# Mutating a nanobody against an insect acyl-CoA-binding protein homolog

The target, an acyl-CoA-binding protein homolog from Neoptera: MELVHHDRPAGTDSNDLSADTTDSVLSHAAMSLDQEFEQAAKDVKELASRPCDDELLELYALYKQATVGNCDIPRPGMLDFQGKAKWDHWHSKSELGLSRLDAMRQYVDKVQTLIATIGKKS

The starting nanobody: QVQLQESGGGLVQAGGSLRLSCAASGSSIKVMGAGWYRQAPGKQREFVAISYRTETMYAGSVKGRFTISRDNAKNTVYLQMNSLEPEDTAVYYCNVQGLLGEYWGQGTQVTVSA

Here is the predicted structure of the unmutated complex.
């Protein structure tokens, strides 16, 4: 599975200070969902190991639903099993009615889960 | 990575049957195309059958005689070969088509005597 490359997210910073003791750093900025999505797409390429095909297909489907929207191409034909797997997963997200913004959020969450379980390259 | 181990090959008389198994390890093959190719002496490797989810496809020369099936819980694909003919004699290779490439078994010999 190949994901669209992004050079970097647009830089944003926020001085969002919390009174809670868990507010860790004034230099951290709240990221928009678009910025989180772009960063997640970069982070997925830096995972310490390759996720299994099921996880890659889930990431592909969420990415396509987020960037393109509902699946609008015909299912690939004979012997293109990689294409069929990709199409089936993307089409499933579209059939569930997943909005582009919901797909972006789920993509970000999935990548963060993979980082937590697999880690990133040193 | 997926590692593949074939079994079930052997010698059989024409008209007989054999069942090949291909056990996969390392990763689930549930979302992958999984099937069989064969190579007879002096010939190029040729497609036999493949399964993807509930879909199957067969080479014309084996349709009606061979049946592919899979058991995702055991991460295994099977080839039931009936009405075997001497021309079915070949090394049979398990093949799995993942997202980034193909995986191949070491092959199992099937020999059909007249």
């Amino acid at each position: 599975m190949e994901l669209v490359h992004h050079d970097r997210p647009a830089g944003t910073d926020s001085n969002d200070l919390s009174a809670d003791t868990t507010d860790s750093v004034l230099s951290h900025a709240a990221m928009s969902l678009d910025q989180e999505f772009e960063q997640a797409a970069k982070d997925v390429k830096e995972l310490a190991s390759r996720p299994c095909d099921d996880e890659l297909l889930e990431l592909y489907a969420l990415y396509k639903q987020a960037t393109v929207g509902n699946c609008d191409i015909p299912r690939p034909g004979m012997l293109d099993f990689q294409g069929k797997a990709k199409w089936d997963h993307w089409h499933s997200k579209s059939e569930l009615g997943l909005s582009r913004l919901d797909a972006m959020r789920q993509y970000v969450d999935k990548v963060q889960t993979l980082i937590a379980t697999i880690g990133k390259k040193s | 990575q997926v590692q593949l181990q074939e079994s079930g090959g052997g010698l059989v008389q024409a008209g007989g049957s054999l069942r090949l198994s291909c056990a996969a390890s390392g990763s689930s093959i549930k979302v992958m195309g999984a099937g069989w190719y064969r190579q007879a002496p002096g010939k190029q490797r040729e497609f036999v059958a493949i399964s993807y989810r509930t879909e199957t496809m067969y080479a014309g020369s084996v349709k009606g005689r061979f049946t592919i099936s899979r058991d995702n819980a055991k991460n295994t694909v099977y080839l039931q070969m009936n009405s075997l003919e001497p021309e079915d004699t070949a090394v049979y290779y398990c093949n799995v088509q993942g997202l980034l490439g193909e995986y191949w078994g070491q092959g199992t010999q099937v020999t059909v005597s007249a």

The site combines helical stretches of the target, D53 to L57 and F81 to H89, with loop residues including R50, P51, R75, M78 and L79. Initially the nanobody's CDR1 lies against D53, D54 and L57, its CDR2 around F81, K84 and D88, and its CDR3 between R50 and K86. Nanobody numbering is sequential rather than following an antibody scheme.

Every structure and outcome here comes from computation, not from measured binding. Each mutant is compared with the parent sequence, the best design up to that point.

## G33R

G33R in CDR1 is predicted to strengthen binding and enters the parent sequence. Glycine only grazes the target's F81, whereas arginine packs against that ring and hydrogen-bonds to the M78 backbone. The binder's I50 shifts from F81 to M78, which Y52 and E55 now also touch, while G98 loses its hydrogen bond to the target's Q82.

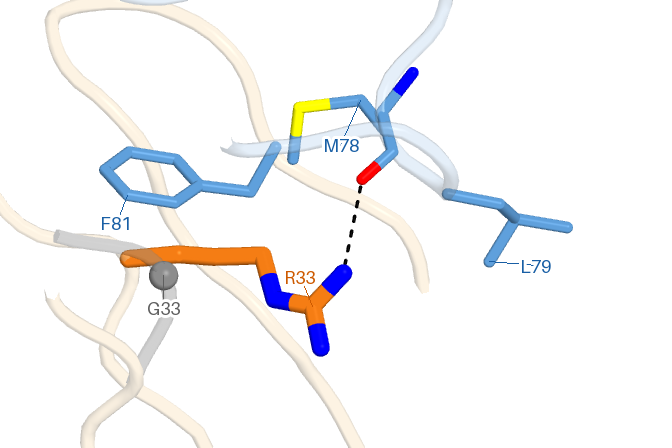
G33R near target M78, L79 and F81, with the old side chain gray, the new one orange and target residues blue. Each close-up shows one of several predicted models, with close polar atoms joined by dashes; only those that persist from model to model count as bonds in the text.

## Y52S

Y52S in CDR2 ranks far lower, with no reliable pose. The tyrosine lies against target M78, F81, K84 and A85 and hydrogen-bonds to D88. Serine keeps a hydroxyl but probably cannot span that surface.

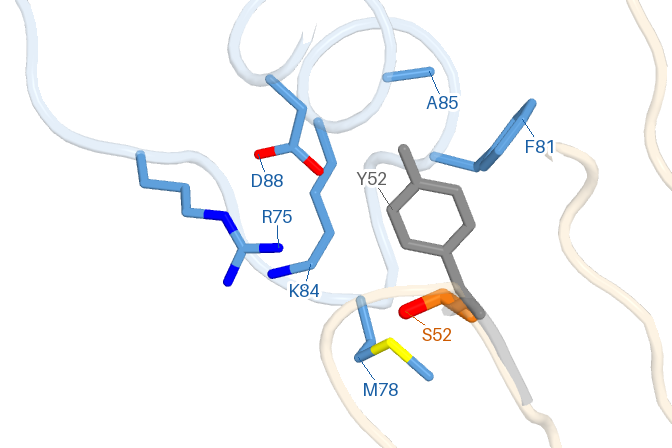
Y52S, laid onto the parent's pose, near target F81, K84 and D88.

## R33S

The predicted effect of R33S is strongly negative, and the docking becomes uncertain. Serine is presumably too short to replace arginine's contacts with target M78 and F81. That cannot be the whole explanation, since the starting design docks with glycine here.

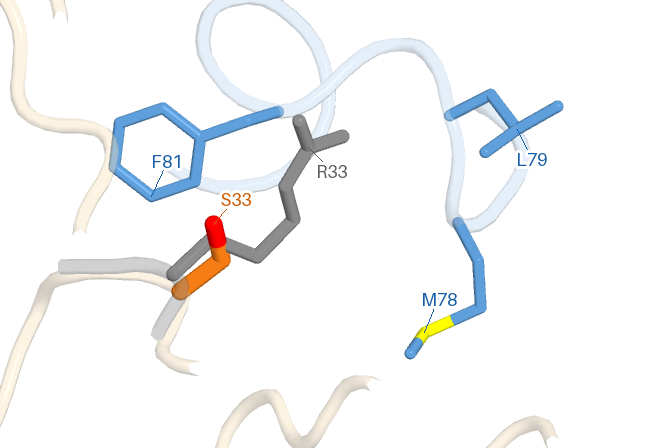
R33S beside target M78, L79 and F81.

## Y52R+L99I

Y52R+L99I ranks much lower and yields no dependable complex. Arginine replaces the tyrosine ring near the target's positive K84, while isoleucine reshapes the CDR3 contact with target L56 and L57. Charge repulsion is plausible, but this mutant cannot separate the two mutations.

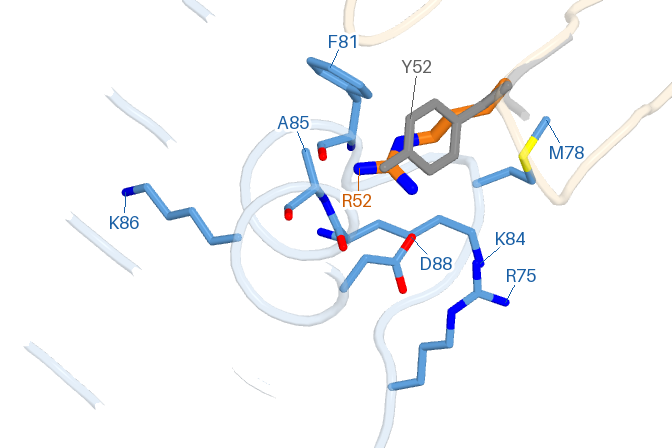
Y52R, laid onto the parent's pose, near target R75, K84 and D88.

## E55N+G98L

E55N+G98L is predicted to weaken binding greatly, leaving no trustworthy pose. Neutral asparagine cannot keep E55's salt bridges to target R75 and K84, and leucine adds bulk where CDR3's glycine skims D53, F81 and Q82. Either could be responsible.

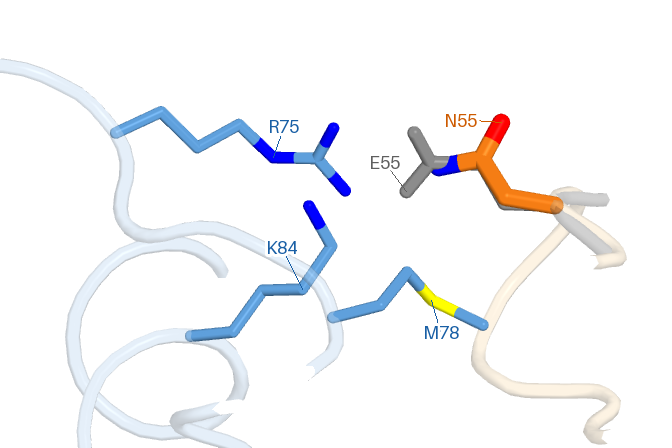
E55N, laid onto the parent's pose, near target R75, M78 and K84.

## Y52D+L100E

Y52D+L100E ranks about level with the parent sequence and is not kept. Aspartate gives up most of tyrosine's contacts but still touches target M78 and pairs with K84. Glutamate retains leucine's packing on target R50 and adds a salt bridge. The binder's T54 gains hydrogen bonds to R75 and K84, while its R53 and E55 lose salt bridges to D88 and R75, respectively. Gains and losses appear to cancel.

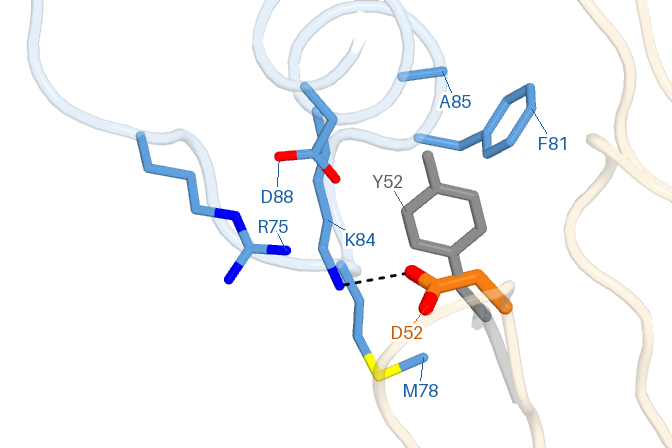
Y52D near target M78, F81, K84 and D88.

## L99I+L100W

L99I+L100W is predicted to bind more tightly and becomes the parent sequence. Isoleucine preserves leucine's packing on target D53, L56, L57 and Q82, and the backbone hydrogen bonds to D53 and Q82. Where L100 meets only target R50, tryptophan also reaches M1 and L56 and hydrogen-bonds to the P51 backbone. The new contacts point to the indole, although neither mutation is tested alone.

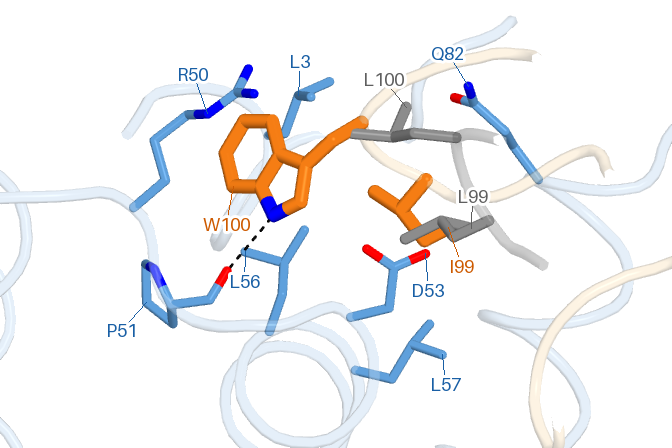
L99I+L100W among target R50, P51, D53, L56, L57 and Q82.

## Y52W+Q97V

With Y52W+Q97V the predicted effect is sharply negative, and no convincing pose emerges. Tryptophan is larger than tyrosine and lacks its hydroxyl for target D88, while valine shortens a CDR3 side chain resting on F81. Both may disturb the fit around that ring.

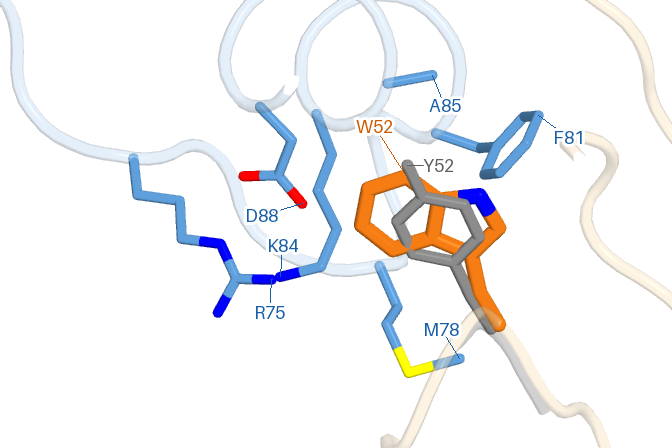
Y52W near target M78, F81, K84 and D88.

## T56K+I99Y

T56K+I99Y ranks far lower, without a settled binding mode. CDR2's threonine only brushes target M78, whereas I99 sits against L56 and L57. Tyrosine may overfill that space, though the added lysine could also be at fault.

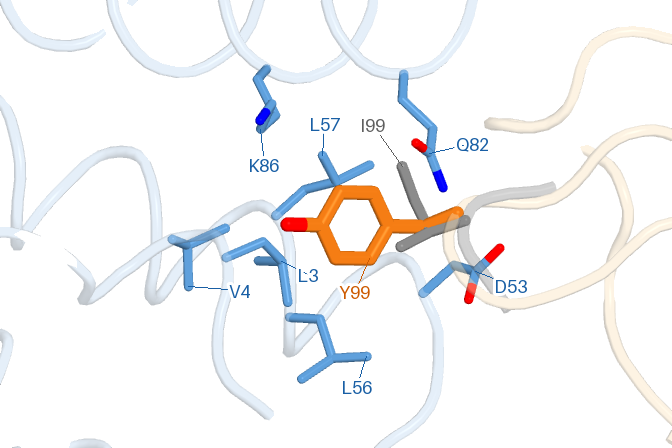
I99Y near target D53, L56, L57 and Q82.

## M32R

M32R in CDR1 is predicted to bind much more weakly, and its placement is unreliable. Methionine packs against the target's D53, so arginine might seem an attractive partner. Perhaps its charged tip fits poorly near target K86, but the contacts do not settle this.

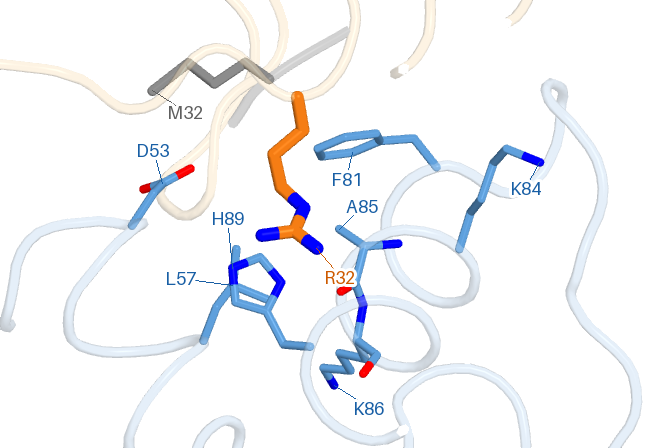
M32R, laid onto the parent's pose, near target D53, L57 and K86.

## R53Y+G98A

R53Y+G98A ranks much lower. Tyrosine loses the arginine's salt bridge to target D88 and finds no stable replacement, while alanine, like glycine, makes only glancing contact. The binder's I99 leaves target L56, and W100 loses its P51 hydrogen bond while gaining contact with D53. Both loops are disturbed, so the cause is unresolved.

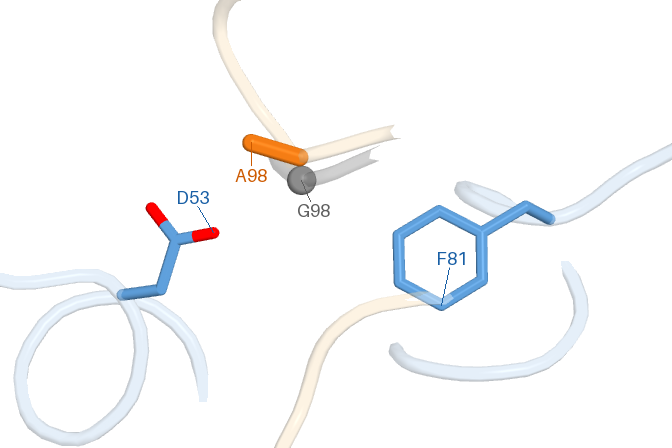
G98A beside target D53 and F81.

## R53L

R53L is predicted to weaken binding. Leucine hardly reaches the target's D88, and a regained hydrogen bond from the binder's G98 backbone to Q82 does not compensate. This single mutation suggests that the salt bridge is useful.

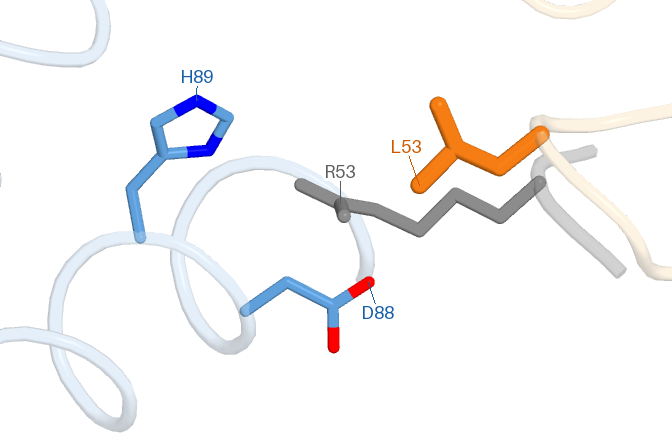
R53L near target D88 and H89.

## R33Q+R53E

For R33Q+R53E, the predicted effect is strongly negative. Glutamine stays on target F81 but trades the M78 backbone hydrogen bond for one to K84. Glutamate makes no lasting contact, and D88, arginine's former partner, probably repels it. The binder's G98 regains its bond to Q82, apparently too little to offset these changes.

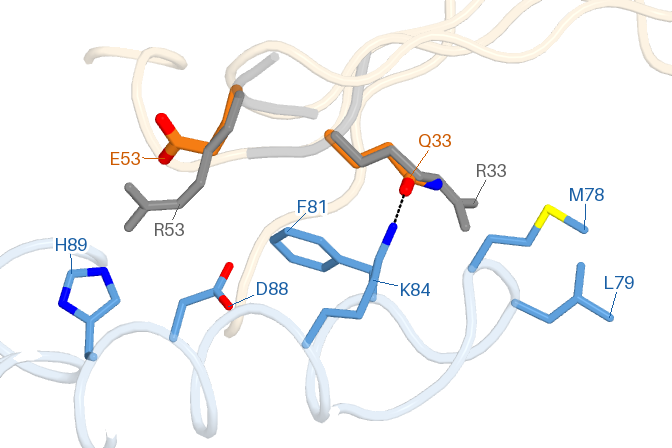
R33Q+R53E near target M78, F81, K84 and D88.

## R33L

R33L ranks lower. Leucine packs on target F81 but cannot hydrogen-bond to the M78 backbone. The binder's Q97 also loses F81, and I99 its backbone bond to Q82. Hydrophobic contact alone seems insufficient to match arginine.

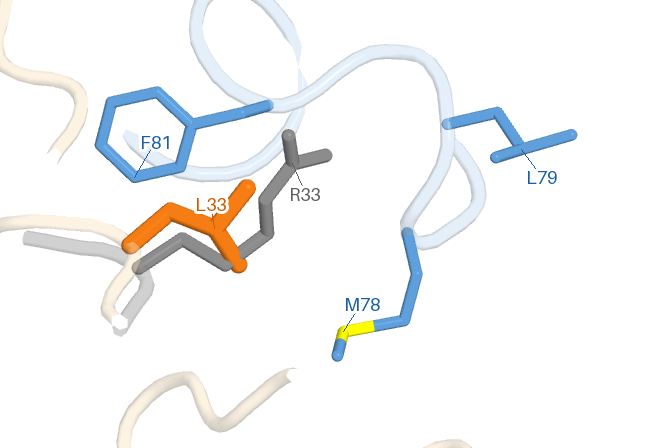
R33L beside target M78, L79 and F81.

## Y52F+G98Y

Y52F+G98Y is predicted to bind far more weakly, with no credible docking. Phenylalanine removes the hydroxyl that bonds to target D88, while tyrosine at 98 may crowd D53, F81 and Q82. The hydroxyl's own value therefore remains unknown.

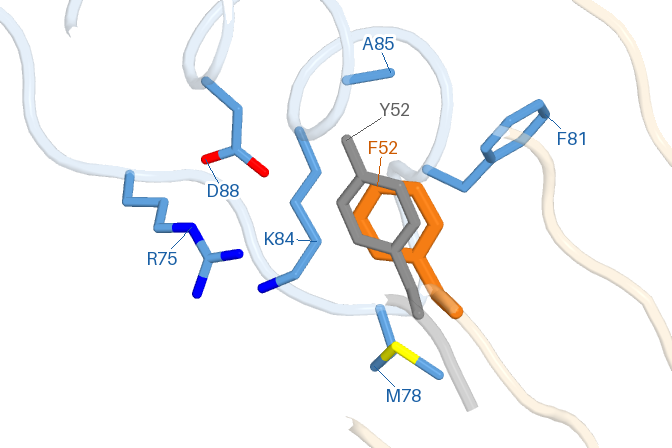
Y52F near target F81, K84, A85 and D88.

## I99M+W100Y

I99M+W100Y ranks higher and is carried forward. Flexible methionine keeps isoleucine's contacts and extends to target K86. Tyrosine loses M1 but retains the packing on R50 and L56 and the hydrogen bond to P51, and the binder's G98 again bonds to Q82. The pair may simply seat CDR3 better, but their contributions cannot be separated.

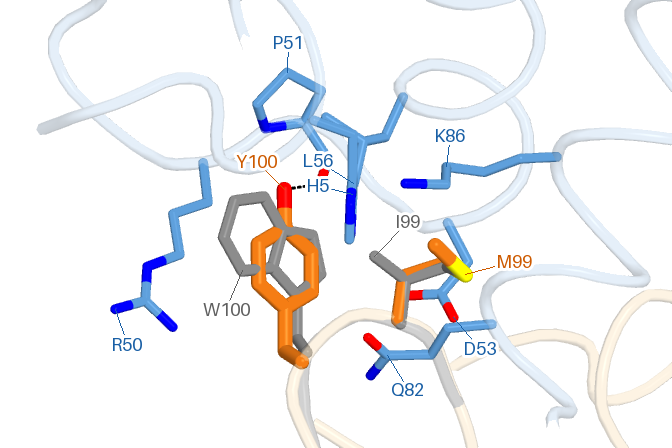
I99M+W100Y among target R50, P51, L56, Q82 and K86.

## What the target wants

The best design overall is G33R+L99M+L100Y, which ranks far higher than the start and has a confidently predicted interface: QVQLQESGGGLVQAGGSLRLSCAASGSSIKVMRAGWYRQAPGKQREFVAISYRTETMYAGSVKGRFTISRDNAKNTVYLQMNSLEPEDTAVYYCNVQGMYGEYWGQGTQVTVSA

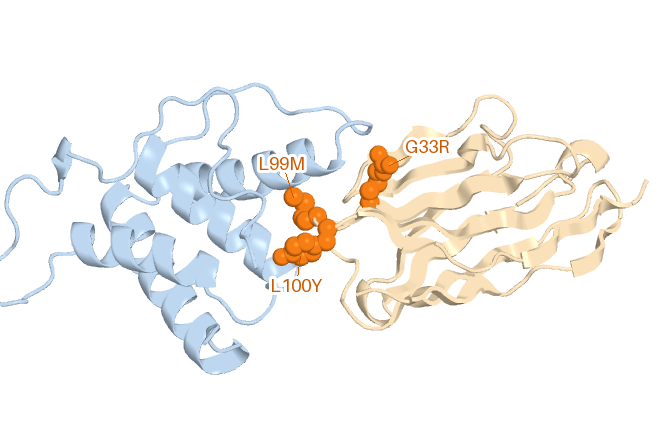
The final complex, with the target pale blue, the nanobody pale orange and side chains differing from the start as orange spheres.

In CDR1, the predictions favor arginine at 33, long enough to lie on target F81 while donating a hydrogen bond to the M78 backbone. Serine and leucine do worse there, and methionine is preferred to arginine at 32.

In CDR2, they favor Y52 across target M78, F81, K84 and A85, with R53 opposite D88 and E55 opposite R75 and K84. Avoid serine at 52 and losing the positive charge at 53. Aspartate at 52 breaks even, but is seen only alongside L100E.

In CDR3, they favor a nonaromatic hydrophobic residue at 99 against target L56 and L57, and an aromatic hydrogen-bond donor at 100 for R50, L56 and the P51 backbone. Glycine is the cautious choice at 98: every replacement ranks far lower, although each comes with a second mutation.